# Mutating a minibinder against TnpV

Target, the TnpV protein from Eubacteriales (possibly a single domain of it): MKNETTVRTEIHYAQVRDYQLPLLTLPQTDNHEPLGKYARMYRTYLKTQRPVLYSRMLLNGSLWPHLQDVQKTACEWLERTMTNLLDKYPAPDKERAQLLWVAHMNGLKAQAEEVVVREVVYTE

Starting binder, 66 residues: SVDDLEAYVREARREMRRLRPGSPERQEIYQYAKRRILRAIAGGQDAPPETQRRIERLLRELEAAR

Folding the sequences together gives this model.
């Protein structure tokens, strides 16, 4: 009972102003490099909506490179979109209104993620 | 550089023209080219307007060749 080891999840972040934007990389699984959230969303999209394309990518060995490419592109777009939203909708002073600041940042992140999923992940 | 991106997209469009519309191989080439252009858009938002217009033109040309 004494030697429990906590497994730490590796989450990569980008700094956008004073906000740590999670890049949604999940813990590495058994035998492969970790897939980010957008890479996994894209894989599910291919499997369910583009099964012929998915099967071809799987058989010709290109699936992993495509998944990595989507994740990279999505993360760069998330940073760009978040920066643009913050320019348009500035956050309240974090030191004076921490709860309002958190709500504002979480709201903009949700909007930015909608853009990224539409423009990068769910593409034909 | 933008010159490298333009050359890459030109070659991608050339290869796509050799493939049947709707084929999985053509779709793979299109997706890589599109995502490379999208990354250039994201990384170039502070670039001169002429540079931004060159990158956006590449996206329009790729979509037209889809």
């Amino acid at each position: 009972m004494k030697n429990e080891t906590t497994v730490r999840t590796e989450i990569h972040y980008a700094q956008v102003r004073d906000y740590q934007l999670p890049l949604l990389t999940l813990p590495q699984t058994d035998n492969h490099e970790p897939l980010g959230k957008y890479a996994r969303m894209y894989r599910t999209y291919l499997k369910t909506q583009r099964p012929v394309l998915y099967s071809r990518m799987l058989l010709n060995g290109s699936l992993w490179p495509h998944l990595q490419d989507v994740q990279k592109t999505a993360c760069e777009w998330l940073e760009r979109t978040m920066t643009n939203l913050l320019d348009k909708y500035p956050a309240p002073d974090k030191e004076r209104a921490q709860l309002l600041w958190v709500a504002h940042m979480n709201g903009l992140k949700a909007q930015a993620e909608e853009v990224v999923v539409r423009e990068v992940v769910y593409t034909e | 550089s933008v010159d490298d991106l333009e050359a890459y997209v030109r070659e991608a469009r050339r290869e796509m023209r050799r493939l049947r519309p709707g084929s999985p191989e053509r779709q793979e080439i299109y997706q890589y080219a599109k995502r490379r252009i999208l990354r250039a858009i994201a990384g170039g938002q502070d670039a001169p307007p002429e540079t931004q217009r060159r990158i956006e033109r590449l996206l329009r040309e790729l979509e037209a060749a889809r």

The site is mostly helical, and the binder lays its second helix along it. At one end, binder Pro24 and Glu25 meet target Arg56, while binder Gln27 rests on target Leu53. In the middle, binder Glu28, Tyr32, Arg35 and Arg39 face a largely polar stretch around target His66, Asp69 and Thr73. Farther along, binder Leu38, Ile41 and Ala42 gather around target Trp77, and Gln45, in the following binder loop, touches target Arg80. Binder Gln31 and Arg66 reach the target's last residue, Glu124.

Nothing here is measured experimentally: the structures and the effects on binding are all computational predictions. Each candidate is built on the best design so far, called the parent, and compared with it. Mutations are always in the binder.

## Glu28Arg and Arg35Asn

With Glu28Arg and Arg35Asn together, the candidate ranks far lower than the starting design. In the parent, Glu28 hydrogen-bonds to target Asn60, Ser62 and His66, while Arg35 hydrogen-bonds to the same histidine and forms a salt bridge with target Asp69. The candidate cannot be placed reliably on the target. Reversing one charge and removing another probably disrupts this polar network, though the effects cannot be separated.

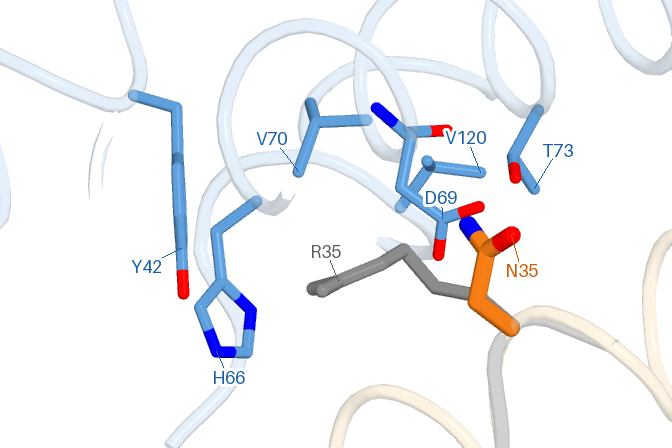
Arg35Asn, overlaid on the parent's pose near target His66, Asp69 and Thr73, with the old side chain gray, the new one orange and target residues blue. Dashes in these pictures mark polar contacts in a single prediction; the text counts only contacts that most of the models share.

## Arg35Glu

Arg35Glu alone comes out far behind in the prediction. Besides making its polar bonds, the parent's arginine lies against target Val70 and Thr73. Glutamate is shorter and would put a negative charge beside target Asp69, a likely reason why no convincing complex emerges.

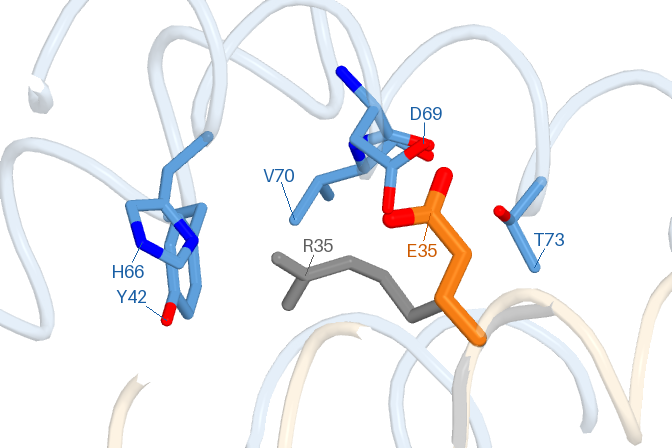
Arg35Glu, overlaid on the parent's pose, with target His66, Asp69, Val70 and Thr73.

## Ala42Leu

The Ala42Leu candidate ranks much lower. Near the end of the binder's second helix, the alanine methyl sits against target Trp77 and Arg80. A larger hydrophobic group might seem suited to a tryptophan neighbour, yet the binding mode becomes uncertain, suggesting that leucine's shape is hard to accommodate here.

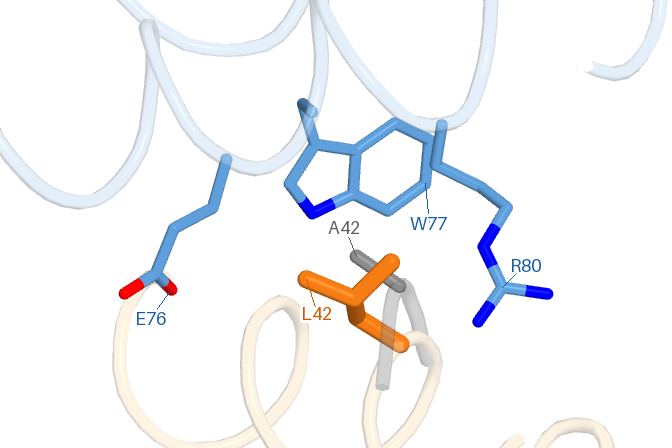
Ala42Leu beside target Glu76, Trp77 and Arg80.

## Glu25Trp

Glu25Trp also leaves the design far behind in the prediction. The parent's glutamate, near the start of the helix, leans on target Arg56. Tryptophan adds a bulky ring and removes a negative charge near that arginine. Either could matter, but the modelled complex is too uncertain to say which.

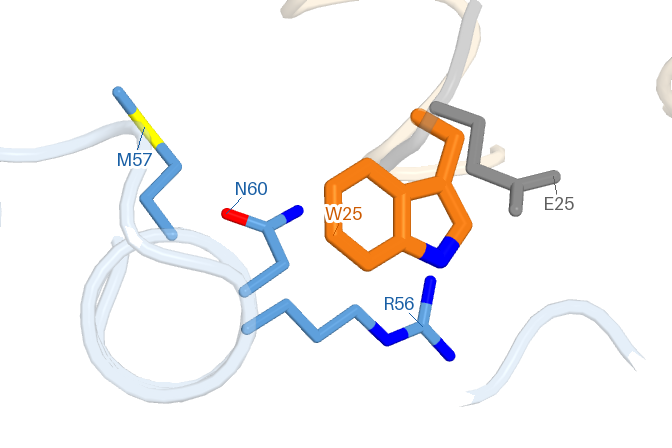
Glu25Trp with target Arg56, Met57 and Asn60.

## Tyr32Asn

Tyr32Asn ranks far below the parent. The tyrosine lies against target His66 and Asp69, the same pair that binder Arg35 engages. Asparagine presumably cannot cover that surface as a broad ring does, and the binder finds no well-defined position.

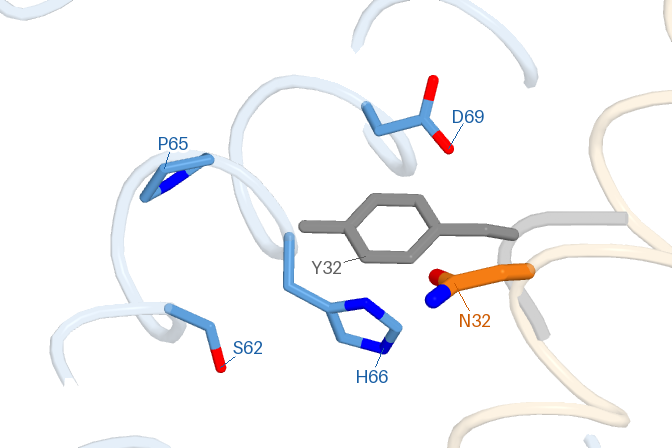
Tyr32Asn with target Ser62, Pro65, His66 and Asp69.

## Tyr32Asp

At the same position, Tyr32Asp comes out far behind, again without a dependable model of the complex. Aspartate gives up the ring that covers target His66 and Asp69. Repulsion from Asp69 may add to the cost, although the neutral asparagine shows that a large drop needs no added charge.

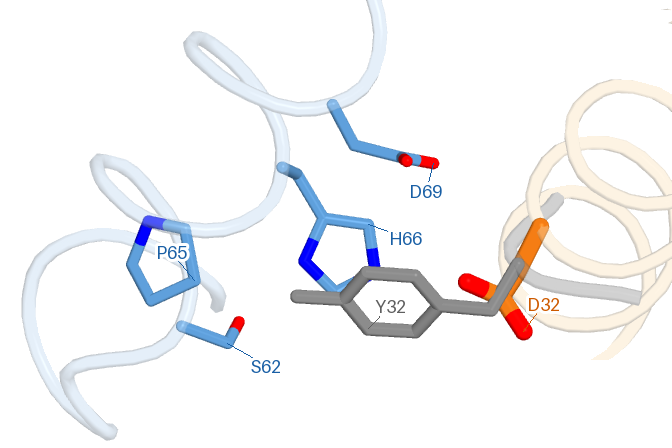
Tyr32Asp facing target Pro65, His66 and Asp69.

## Gln31Arg and Arg35Tyr

Combining Gln31Arg with Arg35Tyr gives a candidate that ranks much lower. In the parent, Gln31 touches target Glu124, so an arginine there could in principle find an acidic partner. Tyrosine at binder position 35, however, cannot reproduce the salt bridge to target Asp69. The new contacts are uncertain, and either mutation or both could be responsible.

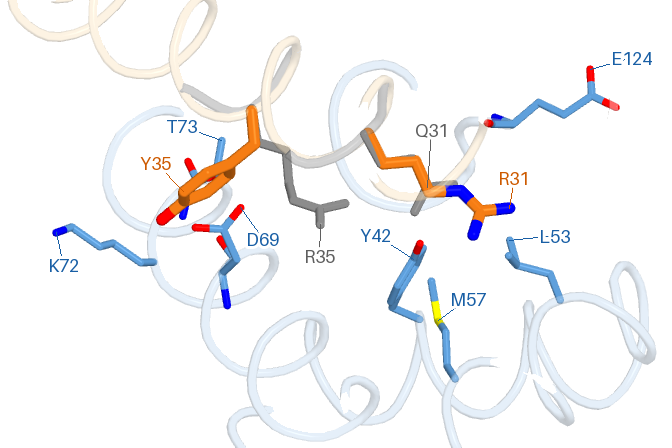
Arg35Tyr and Gln31Arg, overlaid on the parent's pose, with target Tyr42, Asp69, Thr73 and Glu124.

## Gln27His and Gln31Asp

The pair Gln27His and Gln31Asp comes out far behind in the prediction. The original glutamines contact target Leu53 and Glu124 respectively, and no trustworthy arrangement is found for their replacements. An aspartate near the acidic Glu124 is a plausible liability, but the histidine's share is unknown.

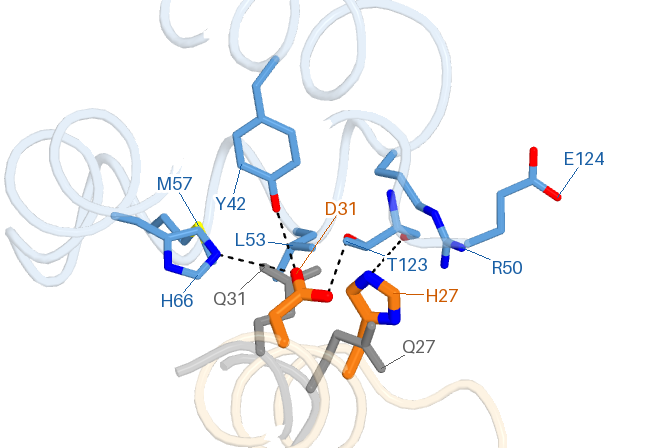
Gln31Asp and Gln27His with target Tyr42, Leu53, His66 and Glu124.

## Tyr32Gln

With Tyr32Gln, the design ranks far lower and its placement is unresolved. Glutamine reaches farther than asparagine or aspartate, yet does not make up for the tyrosine against target His66 and Asp69. Taken together, the three substitutions suggest that this position needs the ring's packing surface.

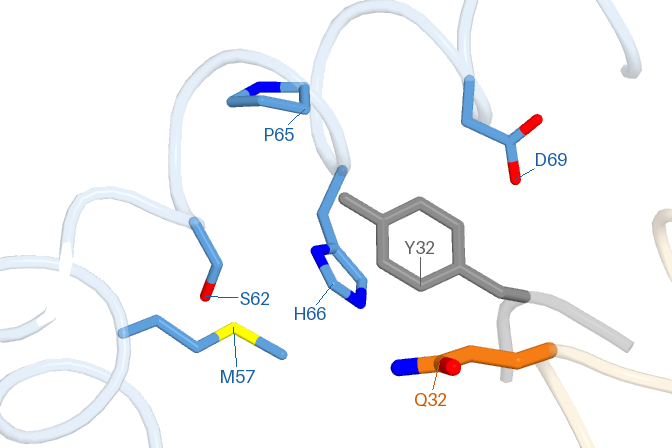
Tyr32Gln near target Met57, Pro65, His66 and Asp69.

## Ala42Ile

Ala42Ile ranks about level with the parent and is not carried forward. Isoleucine keeps the contacts with target Trp77 and Arg80 and also reaches target Glu76, while binder Leu38 loses its contact with target Thr73. The gain and loss may cancel. Since isoleucine and leucine are the same size, their different outcomes point to a sensitivity to shape.

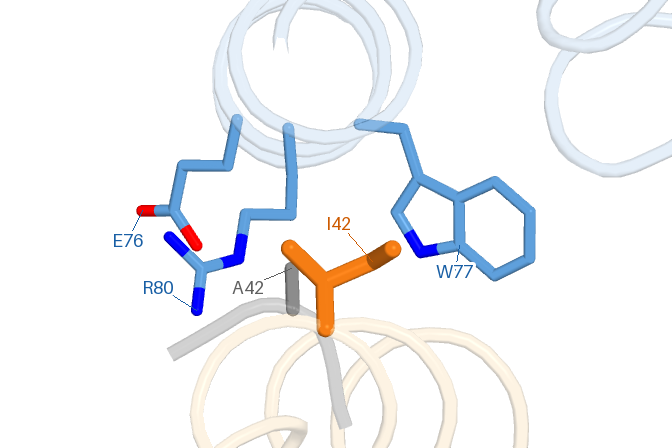
Ala42Ile with target Glu76, Trp77 and Arg80.

## Gln27Leu

Gln27Leu comes out ahead in the prediction, and this candidate becomes the parent. Both side chains rest on target Leu53, but the contact now pairs two hydrocarbon groups, which probably suits that spot better than a partly buried amide. The gain comes despite lost hydrogen bonds from binder Glu28 to target Asn60 and from binder Arg66 to the backbone of target Glu124.

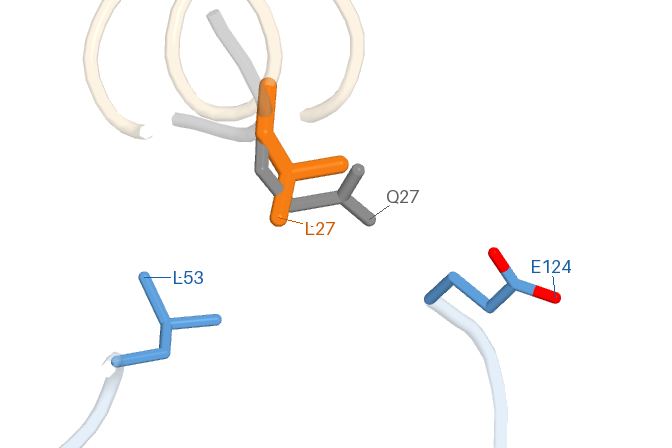
Gln27Leu with target Leu53 and Glu124.

## Glu28Tyr

Added to the new parent, Glu28Tyr ranks far lower. Here Glu28 only grazes target Asn60, Ser62 and His66, so its contacts hardly explain a drop this large. The ring may be too bulky, or the negative charge may matter, but there is no reliable bound structure to settle it.

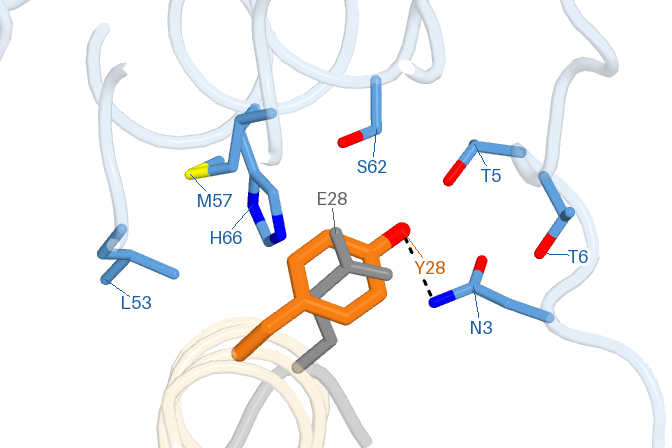
Glu28Tyr with target Leu53, Met57, Ser62 and His66.

## Gln31Arg and Gln45Tyr

A candidate carrying Gln31Arg and Gln45Tyr falls far behind in the prediction. In this parent, Gln31 hydrogen-bonds to target Tyr42 and the backbone of target Glu124, and also lies against target His66. Binder Gln45 touches target Arg80. With both replaced, the binding mode is unclear. Arginine may fit poorly where Gln31 makes its bonds, but neither candidate containing Gln31Arg tests it alone.

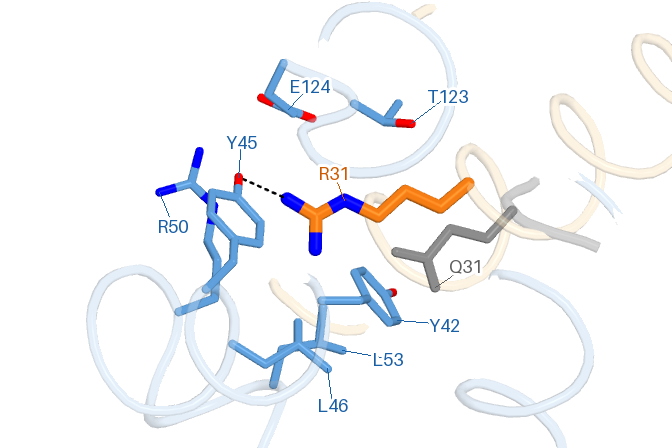
Gln31Arg among target Tyr42, Arg50, Leu53 and Glu124.

## Arg39Leu

Arg39Leu ranks much lower than the parent. The arginine forms a salt bridge with target Asp69, hydrogen-bonds to target Thr73 and runs alongside target Lys72 and Glu76. Leucine would relieve the close approach of like charges at Lys72, but can make neither polar bond. Those bonds seem to outweigh the repulsion, since the candidate has no settled position on the target.

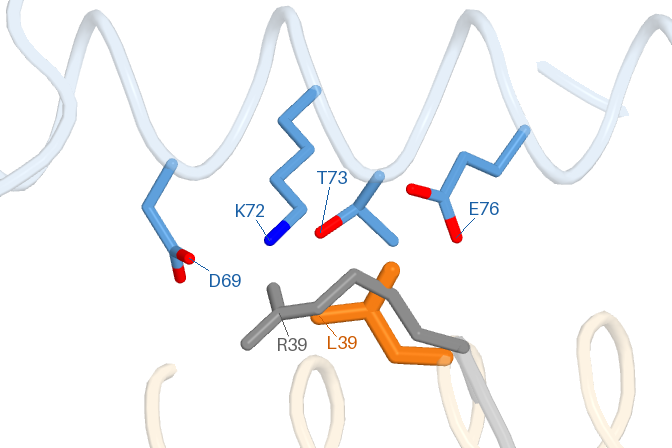
Arg39Leu with target Asp69, Lys72, Thr73 and Glu76.

## Leu38Tyr and Asp46Pro

Together, Leu38Tyr and Asp46Pro come out far behind in the prediction. The parent's Leu38 contacts target Thr73 and Trp77, and its backbone hydrogen-bonds to that tryptophan. Tyrosine stays against Trp77 and reaches target Glu119 and Val120, but gives up Thr73 and the hydrogen bond.

The changes spread along the helix. Binder Pro24 gains contacts with target Val52 and Leu53, and binder Glu25 with target Arg56. Meanwhile, binder Gln31 lets go of target Glu124, and binder Gln45 of target Arg80. This looks like a shift in how the helix sits, perhaps to accommodate the ring. Binder position 46 has no persistent target contact in either design, but proline could reshape its loop, so the cause remains open.

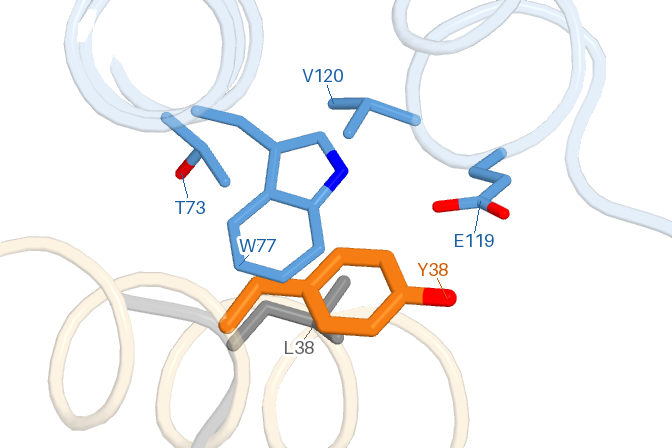
Leu38Tyr with target Thr73, Trp77, Glu119 and Val120.

## Ala42Ile on the Gln27Leu parent

Tried again with Leu27 in place, Ala42Ile ranks far lower. Alanine in this parent already touches target Glu76, Trp77 and Arg80, so isoleucine adds no new partner. Binder Gln31 loses its packing and hydrogen bond with target Glu124, and binder Gln45 loses target Arg80. The extra bulk seems to bring only costs here, a reminder that a mutation neutral in one parent need not be neutral in another.

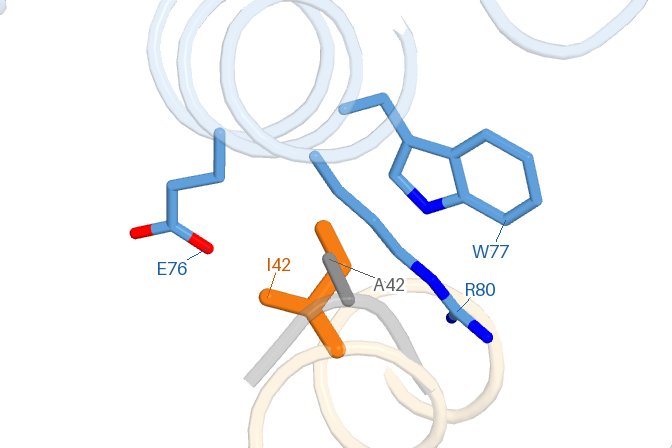
Ala42Ile next to target Glu76, Trp77 and Arg80.

## Gln45Arg

Gln45Arg ranks higher and joins Gln27Leu in the parent. From the binder loop, glutamine reaches only target Arg80. Arginine keeps that contact and extends along the target helix, lying against Thr83, hydrogen-bonding to Asn84 and forming a salt bridge with Asp87. Its length and positive charge probably account for the gain by bringing more of the target into the interface.

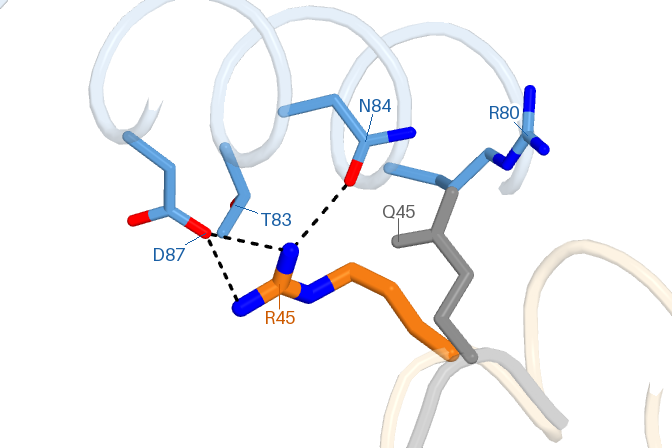
Gln45Arg with target Arg80, Thr83, Asn84 and Asp87.

## Arg35Gln

The Arg35Gln candidate comes out far behind in the prediction, with no credible bound arrangement. Glutamine can donate hydrogen bonds, but it lacks the charge to pair with target Asp69 and may be too short to reach target His66. As with glutamate at this position, the result suggests that arginine's combination of reach and positive charge is what counts.

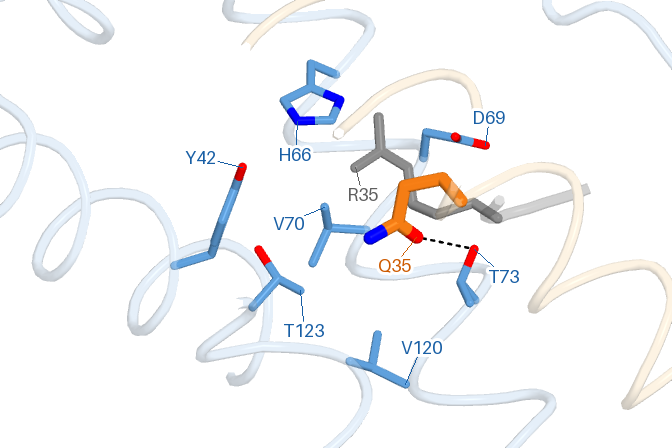
Arg35Gln with target His66, Asp69, Val70 and Thr73.

## Leu38Met and Ala65Glu

Leu38Met with Ala65Glu comes out ahead in the prediction, and both are kept. Methionine preserves the packing against target Thr73 and Trp77 and adds target Glu119, although the backbone hydrogen bond to Trp77 is no longer seen. Its flexible, unbranched chain may fit where a rigid tyrosine ring does not. Position 65, in the binder's third helix, makes no lasting target contact before or after. Methionine is thus the more visible explanation, but glutamate could act through overall charge or helix stability, and neither is tested alone.

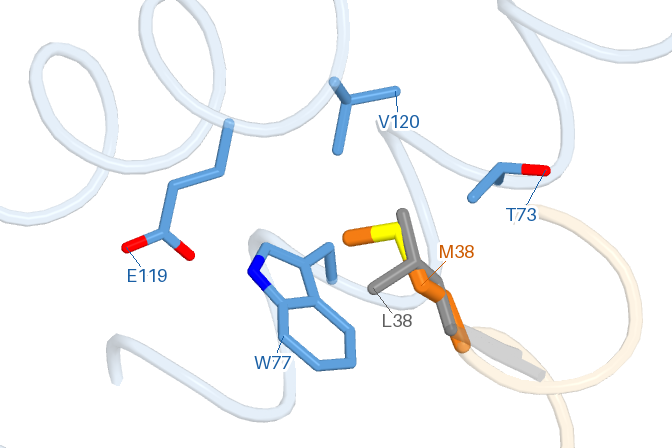
Leu38Met with target Thr73, Trp77, Glu119 and Val120.

## The design with Gln27Leu, Leu38Met, Gln45Arg and Ala65Glu

The best design of the run carries these four mutations. It ranks far higher than the starting binder, and its interface is predicted with confidence.

Final sequence: SVDDLEAYVREARREMRRLRPGSPERLEIYQYAKRRIMRAIAGGRDAPPETQRRIERLLRELEAER

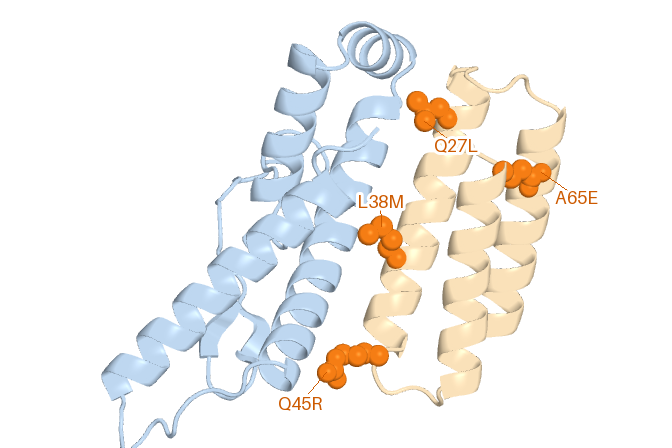
The whole final complex, with the target pale blue, the binder pale orange and the side chains that differ from the start as orange spheres.

## What this target wants from a binder

The predictions favor a helix with a conserved centre. Binder Arg35 and Arg39 both pair with target Asp69 and hydrogen-bond to target His66 and Thr73 respectively, while binder Tyr32 supplies a broad ring beside them. Binder Glu25 and Glu28 are best left in place. So is Gln31, which bonds to the backbone of target Glu124, though its evidence comes only from paired mutations.

The predicted gains lie on either side of that centre. Binder position 27 favors a hydrophobic leucine against target Leu53. Binder position 45 favors an arginine that reaches target Asn84 and Asp87, even though it lies near the like charge of target Arg17 in the final model. Around target Trp77, the favored binder set is Ile41, a small Ala42 and a flexible Met38, the last supported only in company with Glu65.

The predictions argue against replacing either central arginine, exchanging Tyr32 for a smaller polar residue, or enlarging Ala42. They also disfavor the bulky aromatic residues tried at binder positions 25 and 28 and, less certainly, 38.